Scientist: The target is an SRPBCC family protein from Halobacteria: MPTFEHTIDVAAPVEHVSEFMTDPANWPRTHASISQLEITESSDDETRMDATFRVLGIGNEGEMVQRILEPDAHVEVSFESDGLSGTADYRYSESDGVTTIVEFVDYEFGDSLLDRIMEPVAKRYNERQFRHSLESSKELIEAELAENERMAAA

The starting design is a 94-residue minibinder: MAKRLEDRIPEEFFRKVDTGELALSRIGLEFIIDLAEAVLNQAPDSPQAEADRAFVREQRRIVDEAPDDEPDEYFRELAKANKDRFAEIFRRYR

Where do they meet?

Colleague: Mainly along a target helix bearing Met118, Val121, Arg124, Tyr125, Arg128, Gln129 and His132, and at nearby Leu56, Gly57, Ile58, Leu113 and Ile117. The binder supplies its second helix and some loop residues. The structures and every effect on binding are computed rather than measured.

Scientist: The first trial pairs Glu12Gln, in the binder's first helix, with Leu24Phe, in a loop. Glu12 grazes target Gly57, and Leu24 has no consistent contact. What happens?

Colleague: Predicted binding is far weaker, and no reliable pose emerges. Such sparse contacts don't explain the loss, and either swap could be responsible.

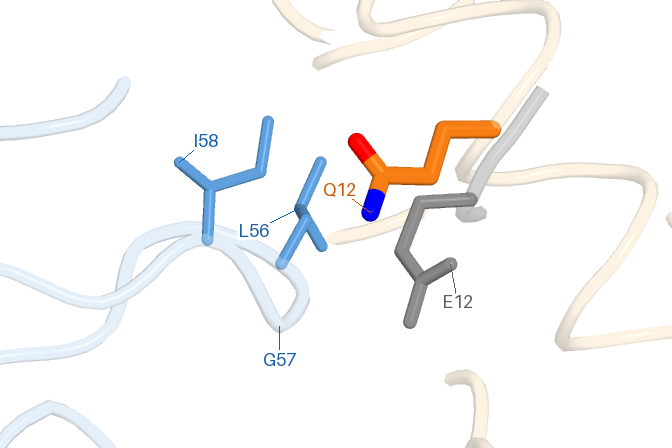
Glu12Gln overlaid on the earlier pose near Leu56, Gly57 and Ile58, with the old side chain gray, the new orange and target residues blue. Only one of the repeated predictions is pictured each time, with dashes for its possible hydrogen bonds; some don't hold up in repeat predictions, and the text doesn't count them.

Scientist: What about Met1Gly with Glu30Tyr? Met1 has no lasting contact, while Glu30, in the second helix, lies against target Arg128 and forms a salt bridge with it.

Colleague: The pair comes out ahead in the prediction and becomes the running best. Gly1 stays out of the interface, and Tyr30 keeps the packing without the salt bridge. An aromatic ring may suit arginine's flat, charged end, though neither swap is tested alone.

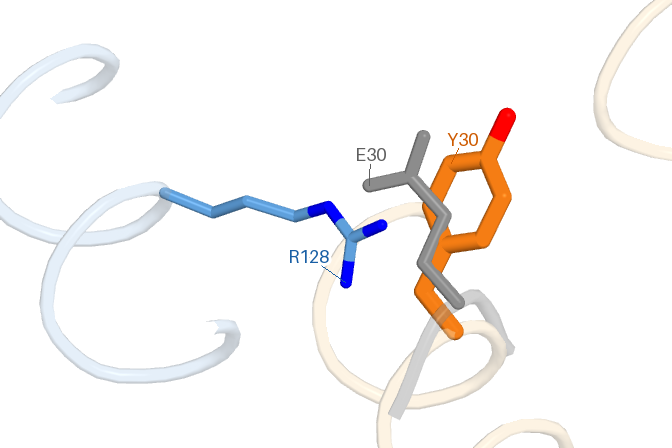
Glu30Tyr beside target Arg128.

Scientist: Next come Leu22Trp and Ala38Trp. Loop residue Leu22 rests on target Leu56, and Ala38, in the second helix, brushes target Ile117 and Val121.

Colleague: That brings a large predicted loss, with no dependable pose. Tryptophan may be too bulky for one or both places.

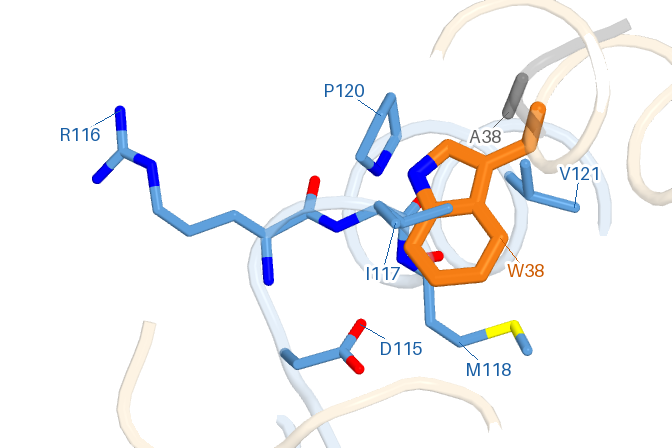
Ala38Trp overlaid on the earlier pose near target Ile117, Met118 and Val121.

Scientist: And Gly28Glu alone? Gly28 sits in the second helix, just within reach of target Leu56.

Colleague: It ranks about level, so it isn't kept. Glu28 packs against Leu56, while binder Glu12 gains contact with Gly57 and binder Leu24 with target Ala32 and His132. There is apparently room for a side chain, but these extra contacts bring no clear predicted benefit.

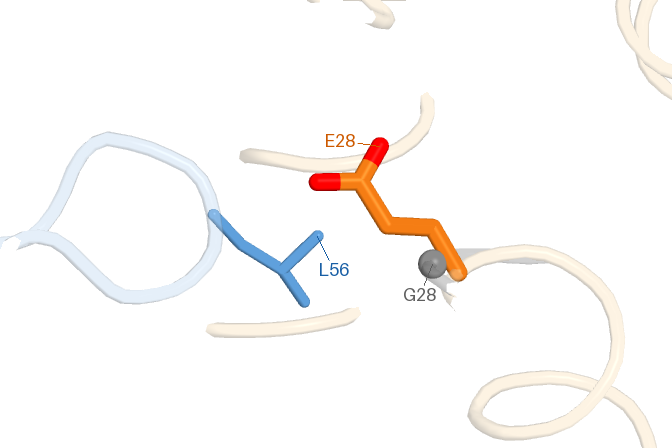
Gly28Glu beside target Leu56.

Scientist: Suppose Gly28Leu comes with Glu12His. In the running best, Gly28 still skims Leu56, and Glu12 lies against target Ile58.

Colleague: Predicted affinity falls steeply, and the binder's placement is uncertain. Since glutamate fits at 28, leucine's branching or greasiness could be the trouble. So could losing Glu12, which is replaced in the first trial too.

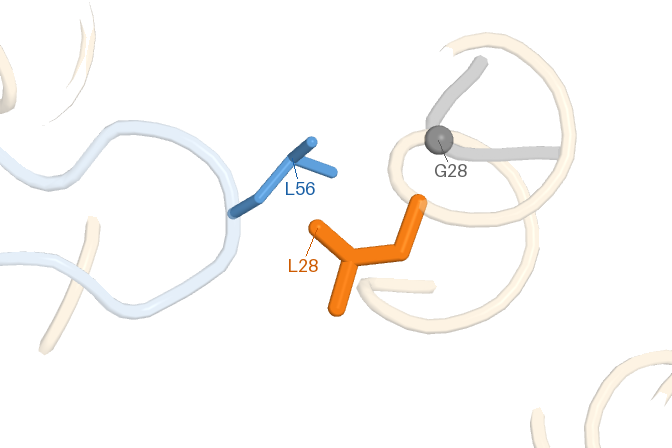
Gly28Leu overlaid on the earlier pose beside target Leu56.

Scientist: How does Ile27Tyr fare? Ile27, in the second helix, nestles among target Tyr125, Arg128, Gln129 and His132.

Colleague: It ranks lower. Tyr27 retains Arg128 and His132 but loses Tyr125 and Gln129. A compact, branched side chain probably fits among these residues better than a long, flat ring.

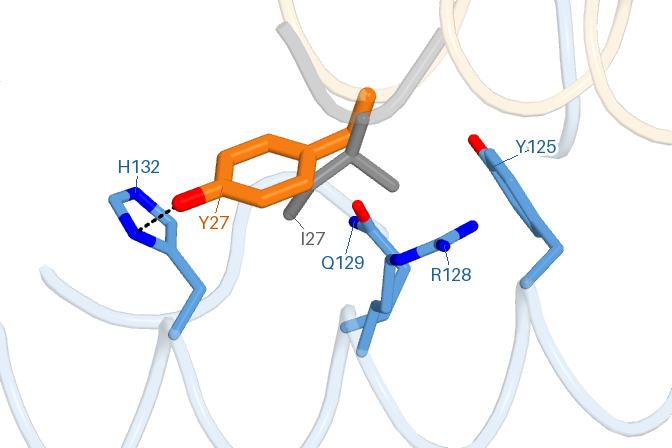
Ile27Tyr with target Tyr125, Arg128, Gln129 and His132.

Scientist: Now Phe31Gln with Ala38Leu, both in the second helix. Phe31 covers target Leu56, Met118, Val121 and Tyr125, and Ala38 lightly touches Ile117 and Val121.

Colleague: The design comes out far behind in the prediction, lacking a trustworthy pose. A polar amide is likely a poor match for that hydrophobic patch, but crowding by Leu38 could also contribute.

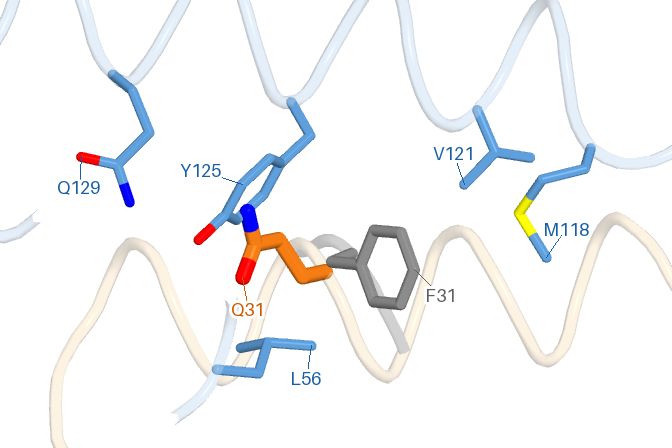
Phe31Gln overlaid on the earlier pose near target Leu56, Met118, Val121 and Tyr125.

Scientist: What if Gly28Glu is paired with Arg8Tyr? Loop residue Arg8 leans on target Ile58, and Gly28 hardly reaches Leu56.

Colleague: Predicted binding is stronger, and both swaps join the running best. Tyr8 still contacts Ile58, while Glu28 now packs against target Tyr125 and hydrogen-bonds to it and Gln129. A carboxylate is a natural acceptor for their hydroxyl and amide groups. Yet Gly28Glu alone makes little difference, so the gain seems to need Tyr8, by itself or in combination.

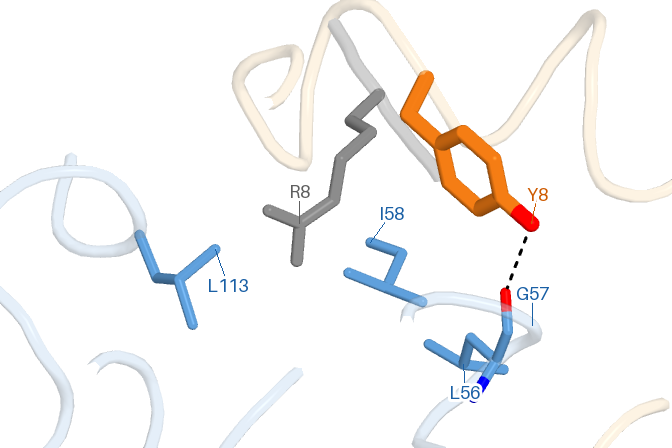
Arg8Tyr near target Leu56, Gly57, Ile58 and Leu113.

Scientist: Take Asp34Ser with Ala38Leu. Asp34, in the second helix, touches target Val121 and forms salt bridges with Arg124 and Arg128. Ala38 remains at the fringe of Ile117 and Val121.

Colleague: Predicted affinity drops sharply, and no convincing pose is found. Serine cannot balance the arginines' charge, which is a plausible cause. However, every trial that enlarges Ala38 loses heavily too, always alongside another swap, so the causes can't be separated.

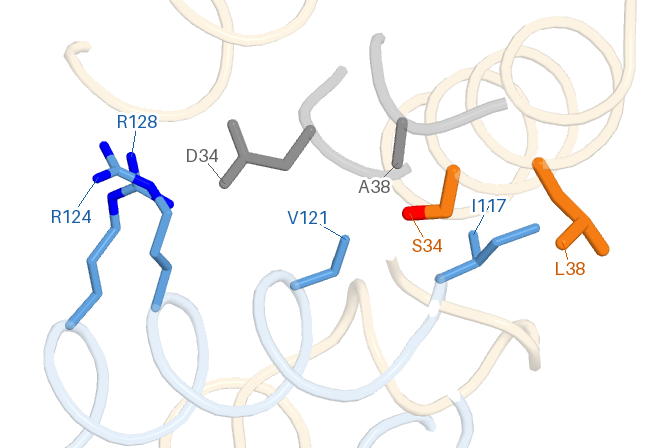
Asp34Ser and Ala38Leu overlaid on the earlier pose near target Ile117, Val121, Arg124 and Arg128.

Scientist: What does Ala87Leu do? Ala87 is in the fourth helix, with no regular target contact.

Colleague: It gives a predicted gain and is carried forward. Leu87 makes no regular contact either. Elsewhere, binder Glu6 loses both its packing on target Met118 and its closeness to the like-charged Asp115. Relief of that repulsion might help, but the contacts offer no direct explanation.

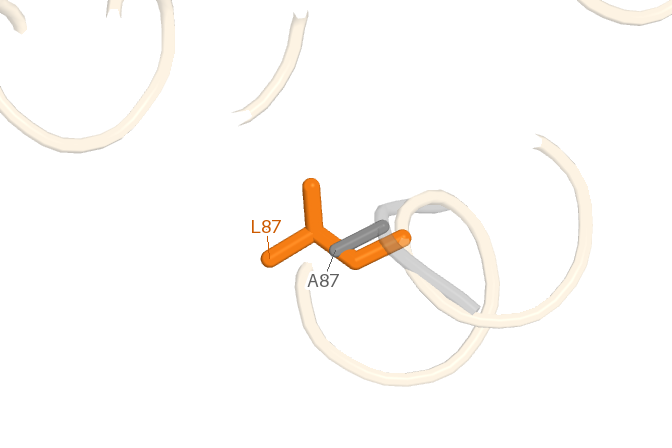
Ala87Leu, with no target residue close enough to draw.

Scientist: Then Ile9Val and Pro10Ile, where a loop enters the first helix. Neither old residue consistently touches the target in the running best.

Colleague: The ranking is essentially unchanged, and neither is kept. The new residues stay clear of the target, although the pose shifts. Binder Tyr8 hydrogen-bonds to Leu56's backbone and Asp34 packs against Arg124, while binder Leu35 leaves Val121. Those changes may offset each other.

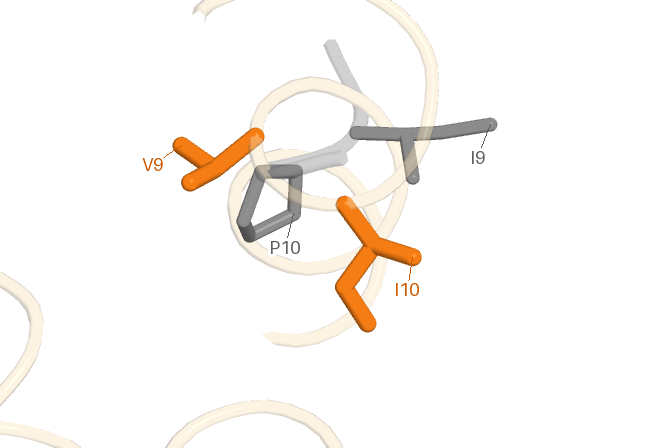
Ile9Val and Pro10Ile, with no target residue close enough to draw.

Scientist: And Ala2Ile with Arg4Lys, in the binder's opening loop? Ala2 has no settled contact, and Arg4 grazes target Leu113.

Colleague: Predicted binding holds about steady, so the running best stands. Ile2 reaches target Met118, Lys4 still grazes Leu113, and binder Asp34 adds packing on Arg124. Perhaps a contact from a flexible chain end is worth little.

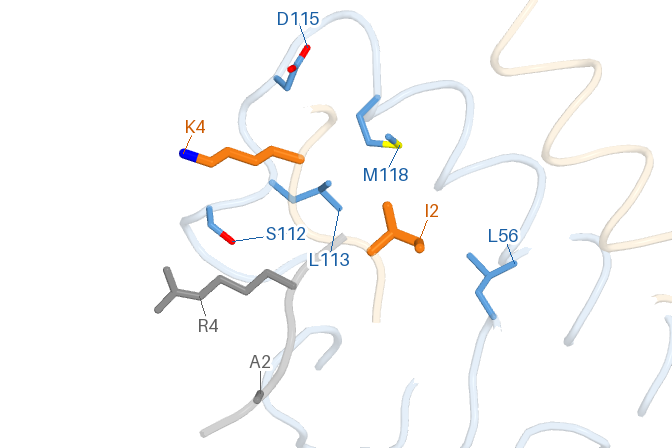
Ala2Ile and Arg4Lys near target Leu113, Asp115 and Met118, with the old binder overlaid on the new pose.

Scientist: Consider Glu28Asp with Phe31Tyr. Glu28 hydrogen-bonds to target Tyr125 and Gln129, and Phe31 spans Leu56, Met118, Val121 and Tyr125.

Colleague: Together they come out behind in the prediction. Asp28 only brushes its partners, and Tyr31 loses Met118. Binder Leu22 also leaves Leu56, though Asp34 gains packing on Arg124. Aspartate seems too short for the hydrogen bonds, and tyrosine's hydroxyl may not suit the hydrophobic patch. Either could account for the loss.

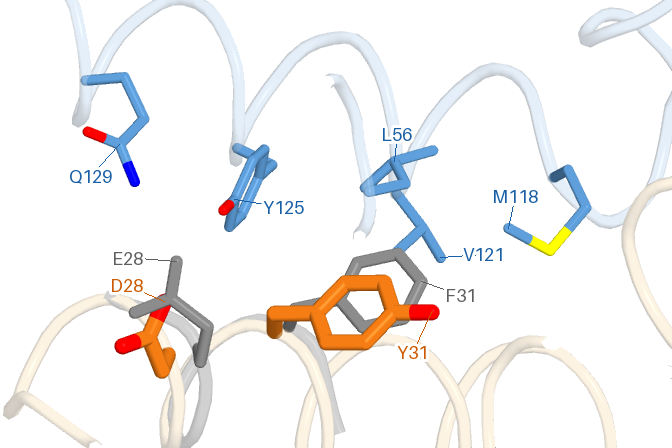
Phe31Tyr and Glu28Asp with target Leu56, Met118, Val121, Tyr125 and Gln129.

Scientist: What about Ile27Thr? Ile27 still sits against target Tyr125, Arg128, Gln129 and His132.

Colleague: Predicted binding is weaker. Thr27 keeps Arg128 and His132 and hydrogen-bonds to Gln129, but binder Glu28 loses its own bond to Gln129. Like tyrosine at this position, threonine gives up packing on Tyr125 and Gln129, suggesting that isoleucine's hydrophobic shape matters more than a new polar contact.

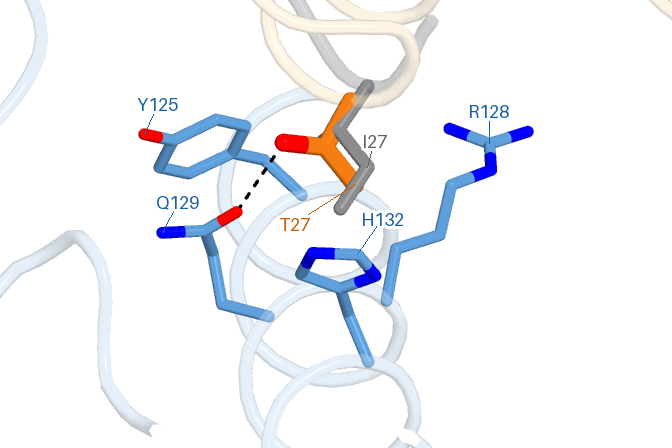
Ile27Thr with target Tyr125, Arg128, Gln129 and His132.

Scientist: Next, Glu6Asp and Phe31Leu. Loop residue Glu6 now has no persistent contact, and Phe31 has its usual partners, Leu56, Met118, Val121 and Tyr125.

Colleague: This design ranks far lower. Asp6 just reaches target Met118, and Leu31 holds Leu56 and Tyr125 but loses Met118 and Val121. Leucine is probably too small to span the patch, although Asp6 may share responsibility.

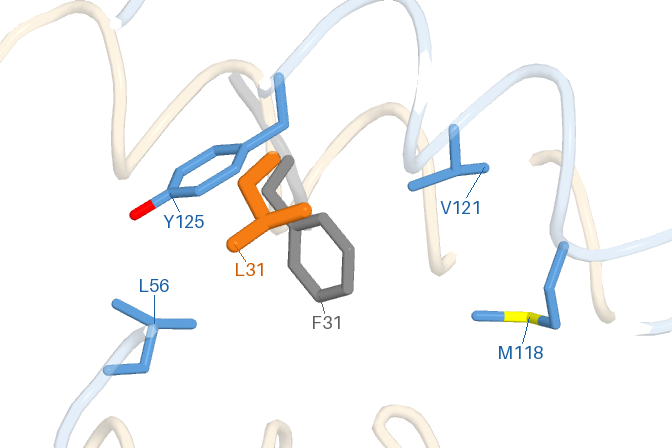
Phe31Leu with target Leu56, Met118, Val121 and Tyr125.

Scientist: And Ala2Phe with Phe31Met? Ala2 has no fixed partner, while Phe31 covers that same hydrophobic patch.

Colleague: Predicted affinity falls. Phe2 packs against target Val55 and Ala122, and binder Lys3 gains a salt bridge with target Asp82. Met31 keeps Leu56, Val121 and Tyr125 but misses Met118, as tyrosine and leucine do. The additions may not make up for losing the ring at 31, though the paired swaps leave that uncertain.

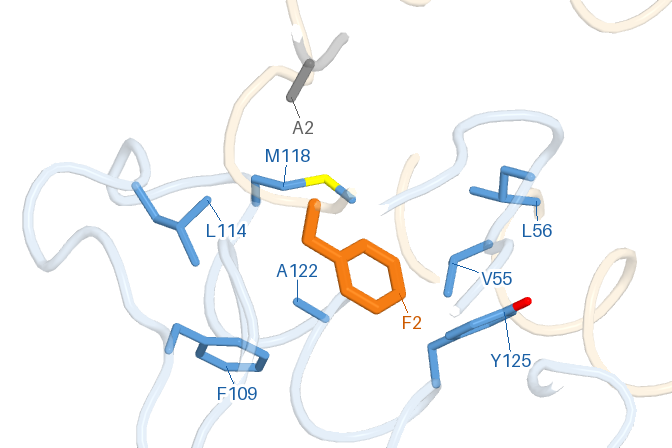
Ala2Phe near target Val55, Met118 and Ala122, with the old binder overlaid on the new pose.

Scientist: Which design is best overall?

Colleague: The one carrying Met1Gly, Arg8Tyr, Gly28Glu, Glu30Tyr and Ala87Leu. It ranks far higher than the start, and its interface is predicted with confidence: GAKRLEDYIPEEFFRKVDTGELALSRIELYFIIDLAEAVLNQAPDSPQAEADRAFVREQRRIVDEAPDDEPDEYFRELAKANKDRFLEIFRRYR

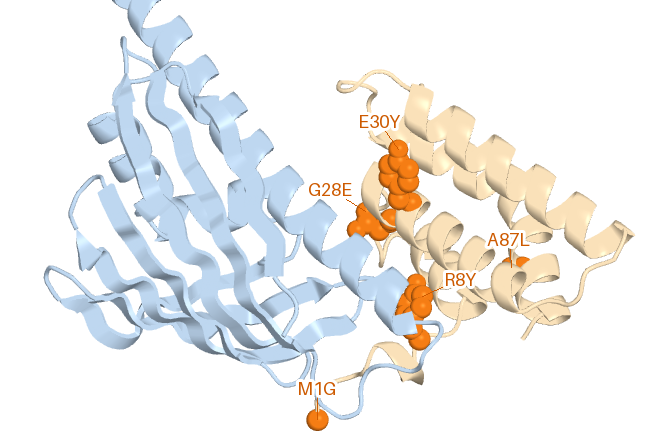
The final complex, with the target pale blue, the binder pale orange and side chains that differ from the start as orange spheres.

Scientist: So what does this target want from a binder?

Colleague: The predictions favor an interface carried by the binder's second helix. They prefer isoleucine at 27, among target Tyr125, Arg128, Gln129 and His132, and phenylalanine at 31, across Leu56, Met118, Val121 and Tyr125. The best design also has an acid at 34 facing Arg124 and Arg128, an aromatic ring at 30 against Arg128, and a glutamate at 28 long enough to hydrogen-bond to Tyr125 and Gln129. Around these, binder Phe13 and Leu22 cover Leu56, Leu35 meets Val121, and Gln42 meets Ile117. Tyr8 and Leu87 accompany predicted gains, though neither is among the final contacts.

The clearest thing to avoid is tyrosine or threonine at 27. Paired swaps also argue against replacing Phe31, Asp34 or Glu12, shortening Glu28, or enlarging Ala38. Extra contacts at the edges bring little predicted reward, so the central packing is the part to protect.